# Tuning a minibinder against PCC8801_0196

The starting design is a 69-residue, three-helix minibinder set against the putative regulatory protein PCC8801_0196 from Rippkaea orientalis.

Target sequence: MESIQLINIGFGNIVSANRVIAIVSPESAPIKRIITDARDRGQLVDATYGRRTRAVIITDSSHVVLSAIQPETVAHRFVVSKEAHANSN

Starting design: DVYVYEVFAGLRLAAKTSPAARAKLEERIGALERFIAMLKRLDKRDGGKEQELKELIANLERQLAVVKQ

Predicted starting complex, target first:
């Protein structure tokens, strides 16, 4: 009966907020290497549906998730969801 | 662009009043620390030559320190 906050990362794809530890852009060399390593070990989740990767989502399980939504937009969804709750009090 | 504060913001707020949320916050802090440790091992293996990797590590550590406050 545990409530799980789900974050939309584009095209109806969802990631559990409980598992995300960082959101970064894919433009730097170290991030590109992290993506390649995750792909090679079978832990890359490509949620871009063929569109340009704009956000790289790092999880607590060593899985890496790719999204076509800008990293700032994905990150903001963590904040907005919580503010809406707090606003009622 | 590195977003850690935003990812932890809701949980940090909840942790002020919920022991269960505080426990989850500690678990996620631990996961981020392990991710940073992995990056440091990668940097050492590469002989410390990649400046962007060093900058990424430093950024993550700065944000982690704020999250832990």
């Amino acid at each position: 009966m545990e409530s799980i906050q789900l974050i939309n990362i584009g095209f109806g794809n969802i990631v559990s907020a409980n598992r995300v530890i960082a959101i970064v852009s894919p433009e730097s060399a170290p991030i590109k290497r992290i993506i390649t390593d995750a792909r090679d070990r079978g832990q890359l989740v490509d949620a871009t549906y063929g569109r340009r990767t704009r956000a790289v989502i790092i999880t607590d399980s060593s899985h890496v998730v790719l999204s076509a939504i800008q990293p700032e937009t994905v990150a903001h969804r963590f904040v907005v969801s919580k503010e809406a709750h707090a606003n009622s009090n | 662009d590195v977003y850690v504060y935003e990812v932890f913001a809701g949980l940090r707020l909840a942790a002020k009043t919920s022991p269960a949320a505080r426990a989850k916050l500690e678990e996620r802090i631990g996961a981020l620390e392990r991710f940073i440790a992995m990056l440091k091992r990668l940097d050492k293996r590469d002989g410390g030559k990649e400046q962007e990797l060093k900058e990424l590590i430093a950024n993550l550590e700065r944000q982690l320190a704020v999250v832990k406050q």

The binder's opening loop runs along a target strand, making backbone hydrogen bonds with target I23 and S25. Helix 1 lies across that strand and the helix bearing target A75 and F78. Helix 2 covers target I21, I34 and I58, and helix 3 rests on target P30.

All effects on binding described here come from a structure prediction model, as do the structures, and none was measured in a laboratory. Each mutant is built from and compared with the incumbent, the best design so far. Residues belong to the binder unless marked as the target's.

## A31→Y

Q: A31, in helix 2, touches target I21 and D60. Can you tell whether A31→Y gains or loses predicted affinity?

A: It loses slightly, so the start remains the incumbent. Tyrosine reaches the same partners, while L32 leaves target I21 and E6 leaves target V79. The ring may crowd the interface.

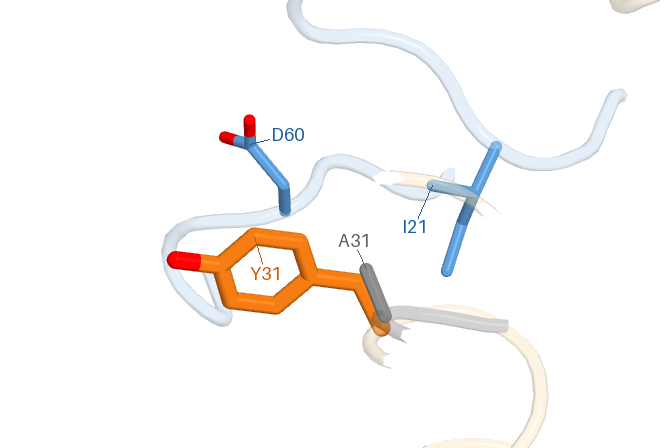
A31→Y beside target I21 and D60, with the old side chain gray, the new one orange and target residues blue. Here and below, any dashes link polar atoms that lie close in one sampled model; the text counts only contacts that most of the models share.

## L13→E/L42→W

Q: L13, in helix 1, grazes target K82, and L42, in helix 2, rests on target R33. Is a gain, a loss or no change in binding predicted from L13→E/L42→W?

A: A gain, and this mutant becomes the incumbent. E13 remains peripheral, whereas W42 spreads over target R33, I34 and D37. The broad indole plausibly buries more of that helix, although the two mutations cannot be credited separately.

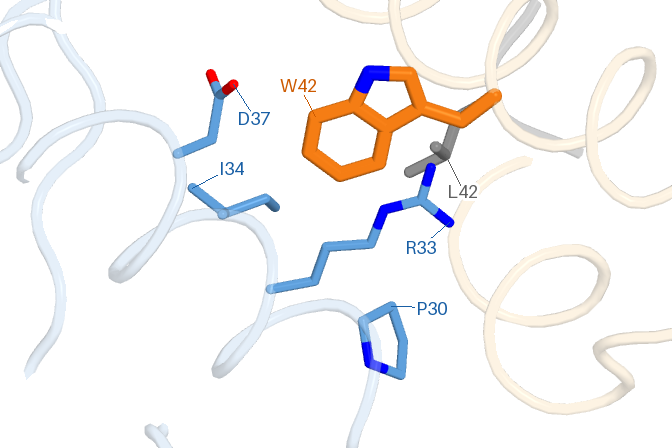
L42→W with target P30, R33, I34 and D37.

## Y3→L

Q: Y3, in the opening loop, pairs its backbone with target I23 and lies against target I23, P71, E72 and A75. True or false: Y3→L is predicted to favor binding.

A: False; modelled binding is about the same, and Y3 stays. Leucine keeps all those contacts, suggesting that a sizeable aliphatic side chain can stand in for the ring.

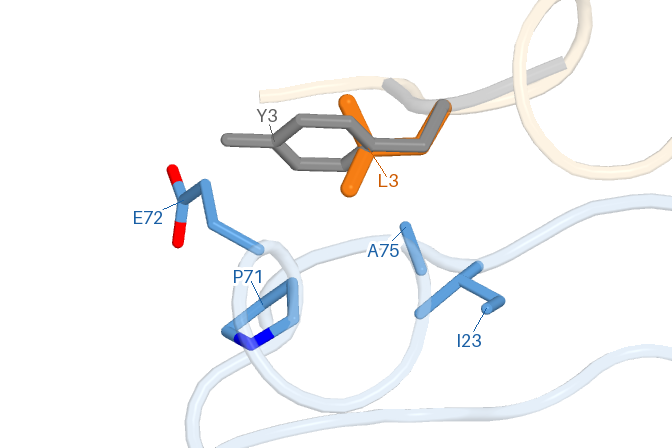
Y3→L among target I23, P71, E72 and A75.

## G10→M

Q: G10, in helix 1, only skims target K82. Does G10→M gain or lose predicted affinity, and why?

A: Neither; predicted affinity is conserved, and glycine stays. Methionine reaches target S81, but this contact is probably too exposed to matter.

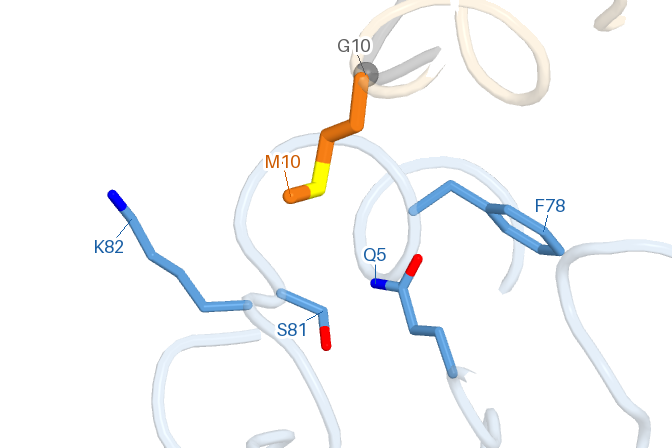
G10→M near target Q5, F78, S81 and K82.

## V2→M/K24→R

Q: V2, in the opening loop, sits on target V24, while K24, in helix 2, brushes target E2. Would you expect V2→M/K24→R to gain or lose affinity?

A: Neither is predicted, so the pair is dropped. M2 still covers target V24, and R24 only grazes target E2 and N18. Each mutation preserves its position's chemistry, which may be why so little changes.

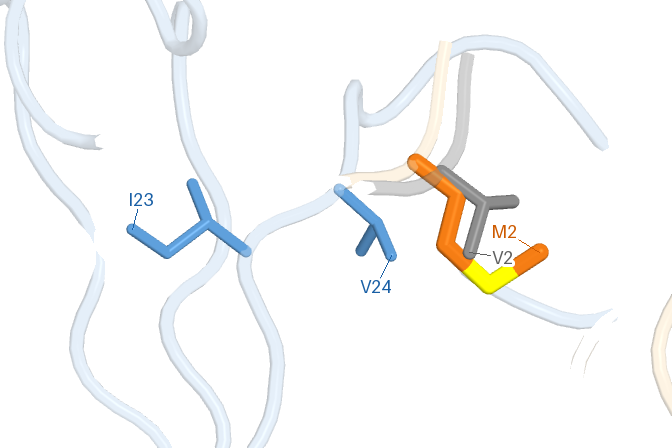
V2→M beside target I23 and V24.

## Y3→V

Q: The loop residue Y3 spans target I23, P71, E72 and A75. Gain, loss or no change in modelled binding from Y3→V?

A: Loss, so Y3 stays. The backbone bond to target I23 survives, but the side chain now meets only target A75. Since leucine is tolerated, valine probably lacks the reach to fill this patch.

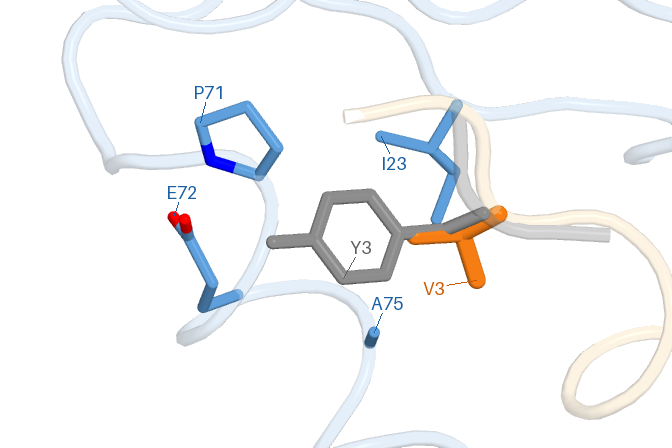
Y3→V among target I23, P71, E72 and A75.

## R12→K/E13→R

Q: In helix 1, R12 has no lasting contact with the target, and E13 just brushes target K82. True or false: R12→K/E13→R would favor binding in the model.

A: False; predicted binding is essentially unaffected, and the incumbent stands. Neither new residue holds on to the target. That the charge can be reversed suggests any attraction between E13 and target K82 counts for little.

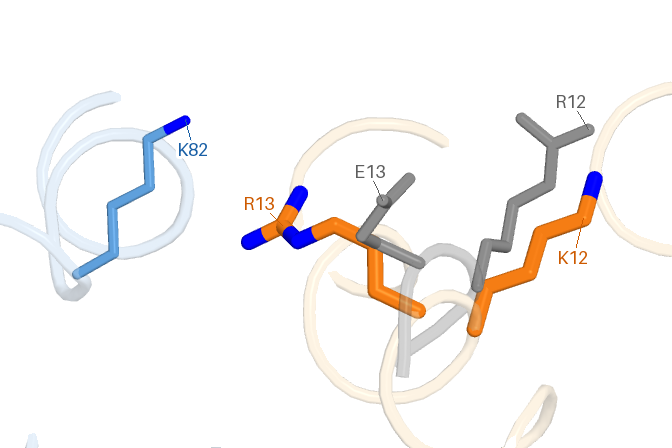
R12→K/E13→R with target K82.

## F35→L

Q: F35, in helix 2, nestles among target I21, I34 and I58. Does F35→L gain or lose computed affinity, and what might explain it?

A: Neither; computed affinity holds, and F35 is kept. Leucine gives up target I34 but still covers target I21 and I58, while K24 forms a salt bridge with target D60. A smaller hydrophobic residue seems sufficient.

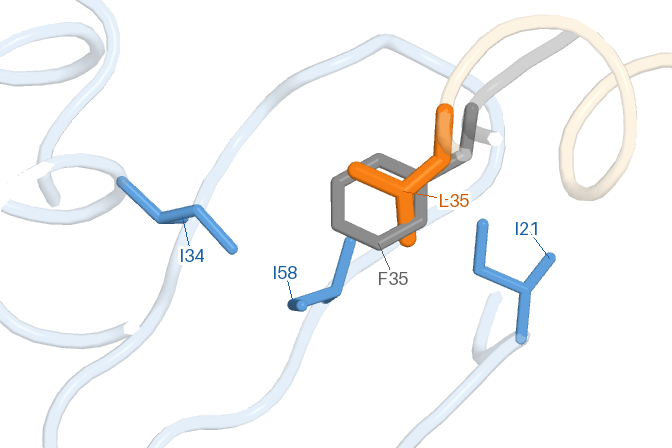
F35→L against target I21, I34 and I58.

## D1→E

Q: D1 begins the chain and hydrogen-bonds through its backbone to target S25. Could you say whether D1→E raises or lowers predicted affinity?

A: It does neither, and is not adopted. Glutamate keeps both the negative charge and the backbone bonds, so its extra length apparently adds nothing.

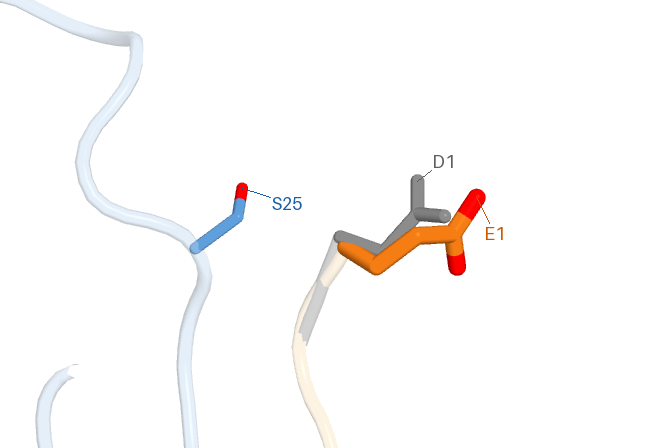
D1→E beside target S25.

## E6→D

Q: E6, in helix 1, leans on target A75. Gain, loss or no change in expected affinity from E6→D?

A: A large loss, so E6 stays. Aspartate merely grazes target F78, and the binder shifts: its opening loop loses the backbone pairing with target I23 and S25, along with the contact on target V24. Charge is unchanged, so glutamate's length or its greater helix propensity may be what keeps this segment seated.

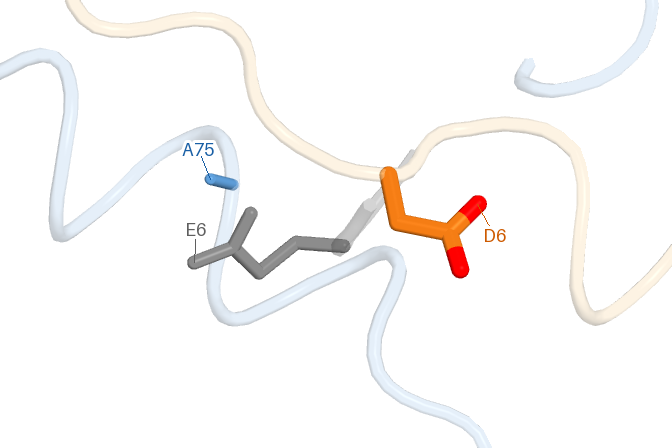
E6→D with target A75.

## K24→Y

Q: K24, in helix 2, makes only glancing contact with target E2. True or false: K24→Y is expected to favor binding.

A: False; predicted binding hardly moves, and lysine remains. Tyrosine lies against target N18 and hydrogen-bonds to its backbone. These added contacts may only repay the cost of displacing water from a polar surface.

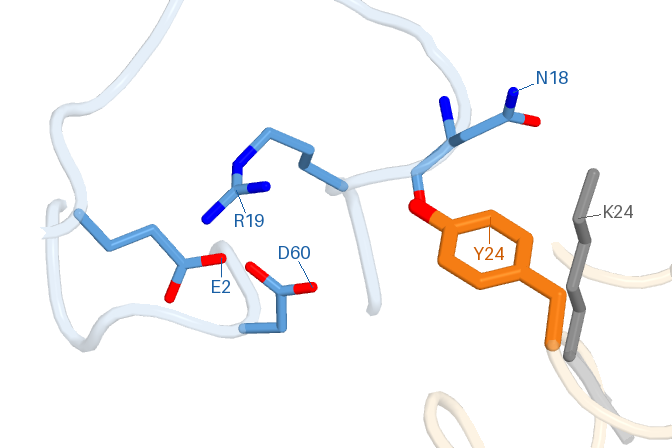
K24→Y near target E2, N18, R19 and D60.

## E6→L/W42→E

Q: E6 meets target A75 from helix 1, and W42 covers target R33, I34 and D37 from helix 2. Explain whether E6→L/W42→E gains or loses predicted affinity.

A: It loses, and the incumbent stands. L6 only skims target A75, F78 and V79. E42 forms a salt bridge with target R33, as does E50, but D46 loses its own bridge to that arginine and the indole's coverage is gone. Poorer packing at either position could be responsible.

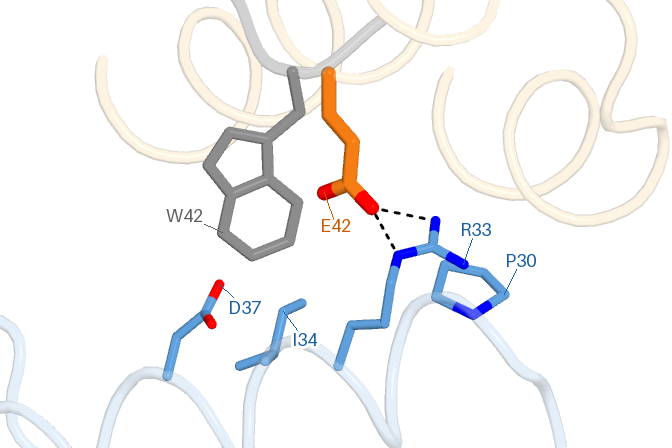
W42→E with target P30, R33, I34 and D37.

## R28→H/L53→I

Q: R28, in helix 2, hydrogen-bonds to the backbone of target A17 and touches target N18. L53, in helix 3, sits on target P30. Can you tell whether R28→H/L53→I gains or loses modelled affinity?

A: Neither gain nor loss, so both mutations are set aside. H28 bonds to the backbones of target N18 and V20 and touches target N18 and R19, while I53 keeps target P30. This looks like an even exchange of contacts.

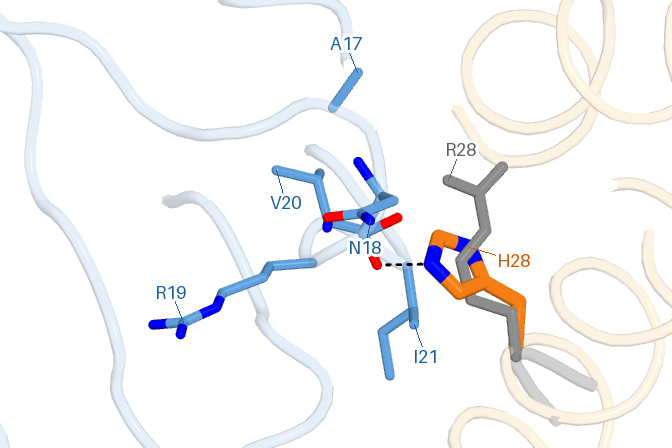
R28→H alongside target A17, N18, R19, V20 and I21.

## V7→I/S18→N

Q: V7, in helix 1, is surrounded by target V20, I21, I23 and F78, while the loop residue S18 brushes target E2. Gain, loss or no change in predicted binding from V7→I/S18→N?

A: No real change, and the incumbent is kept. I7 trades target I21 for target A22 and retains the rest, while the binder's N18 finds no regular partner. The hydrophobic site seems to have room for another methyl group.

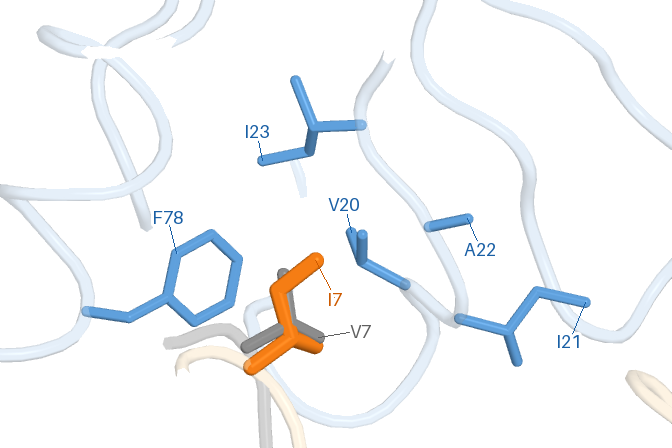
V7→I among target V20, I21, A22, I23 and F78.

## D1→S

Q: At the tip of the opening loop, D1 holds target S25 through its backbone. True or false: D1→S is predicted to favor binding.

A: True, and S1 joins the incumbent. The bonds to target S25 are unchanged, while A31 replaces F35 against target I21, so the contacts offer no clear explanation. Because glutamate makes no difference here, shedding the negative charge may be what helps.

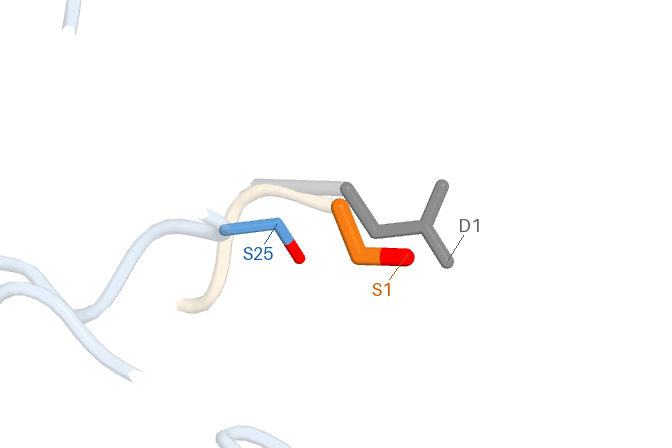
D1→S beside target S25.

## F8→W

Q: F8, in helix 1, presses on target I21. Does F8→W gain or lose predicted affinity, and why?

A: It loses, so F8 stays. Tryptophan hydrogen-bonds to the backbone of target I21 in place of the old packing, while V4 loses target A22 and V7 loses target I21. The larger ring probably nudges its neighbors off the strand.

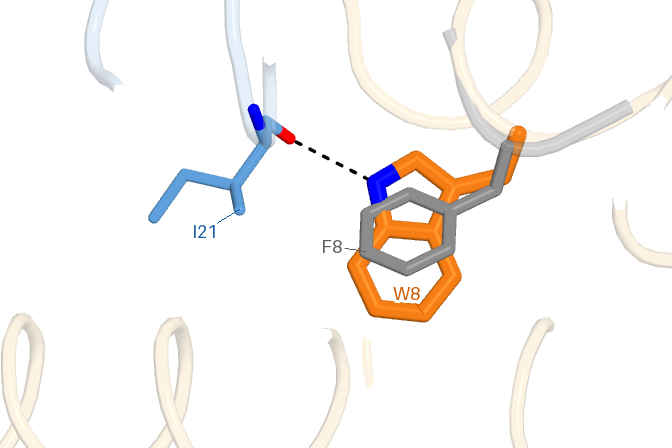
F8→W with target I21.

## V7→R

Q: From helix 1, V7 contacts target V20, I21, I23 and F78. Would you expect V7→R to gain or lose affinity?

A: It is predicted to lose heavily, and valine is retained. The model can no longer place the binder reliably, so there are no new contacts to trust. A long, charged side chain is presumably costly to bury in a site that suits valine and isoleucine.

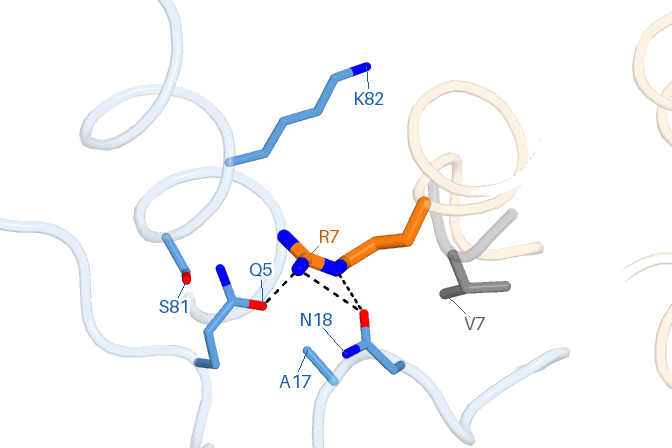
V7→R, with the old binder laid onto the new pose, near target Q5, A17, N18, S81 and K82.

## R28→K

Q: In the current incumbent, R28 of helix 2 bonds to the backbone of target N18, touches target N18 and R19, and forms a salt bridge with target D60. Gain, loss or no change in computed affinity from R28→K?

A: Gain, and K28 is carried forward. Lysine gives up the salt bridge, bonds to the backbones of target A17 and V20, and lies against target N18 and I21. F35 also returns to target I21. The compact ammonium group may fit among these backbone carbonyls better than the flat groups of arginine or histidine.

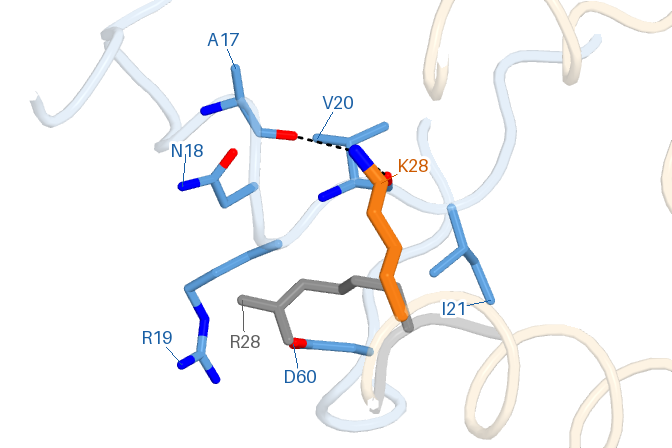
R28→K with target A17, N18, R19, V20, I21 and D60.

## W42→I/E52→V

Q: W42, in helix 2, lies over target R33, I34 and D37. E52, in helix 3, bonds to the backbone of target A29 and touches target P30. True or false: W42→I/E52→V would favor modelled binding.

A: False; it is predicted to disfavor binding strongly, and is dropped. I42 contacts target P30, R33 and I34, but V52 loses the hydrogen bond and only grazes target S28. The binder shifts, with Y5 now pairing with the backbone of target I21. Glutamate may anchor helix 3 by capping the start of a target helix, though its loss cannot be separated from that of the indole.

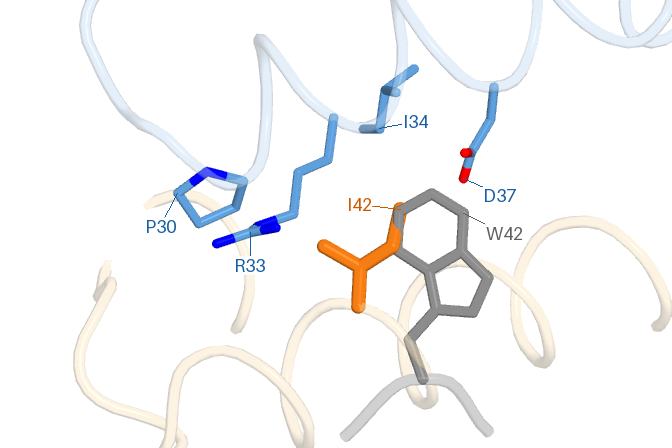
W42→I with target P30, R33, I34 and D37.

## What this target wants

The best design overall carries D1→S/L13→E/R28→K/L42→W. It is predicted to bind far better than the start, with a confidently modelled interface.

Final sequence: SVYVYEVFAGLREAAKTSPAARAKLEEKIGALERFIAMLKRWDKRDGGKEQELKELIANLERQLAVVKQ

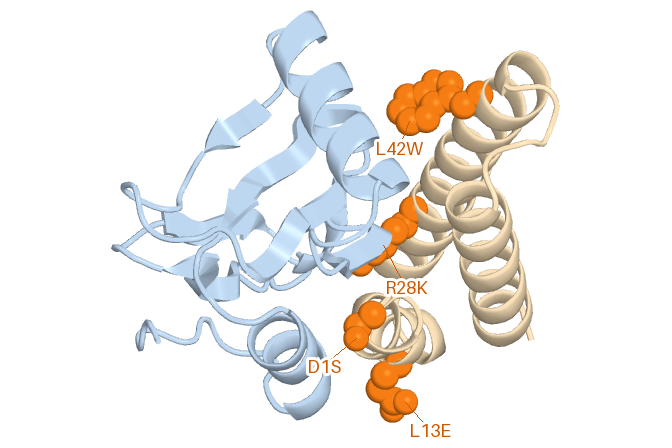
The whole final complex, with the target pale blue, the binder pale orange and side chains that differ from the start as orange spheres.

The predictions favor an opening loop paired with the backbone of target I23 and S25. Serine does better than an acidic residue at position 1, and position 3 needs the reach of tyrosine or leucine. In helix 1, they favor glutamate at 6, a compact hydrophobic residue at 7 and phenylalanine over tryptophan at 8.

In helix 2, the model prefers lysine at 28, facing the backbone of target A17 and V20, and accepts phenylalanine or leucine at 35. Tryptophan at 42 and, in helix 3, glutamate at 52 also appear useful, although that evidence comes only from paired mutations.

The predictions argue against shortening position 3 to valine or 6 to aspartate, placing arginine at 7, and adding bulk at 8 or, more mildly, at 31. Extra contacts from peripheral positions such as 10 and 24 bring little predicted benefit, and a new hydrogen bond or salt bridge does not appear to make up for disturbed packing.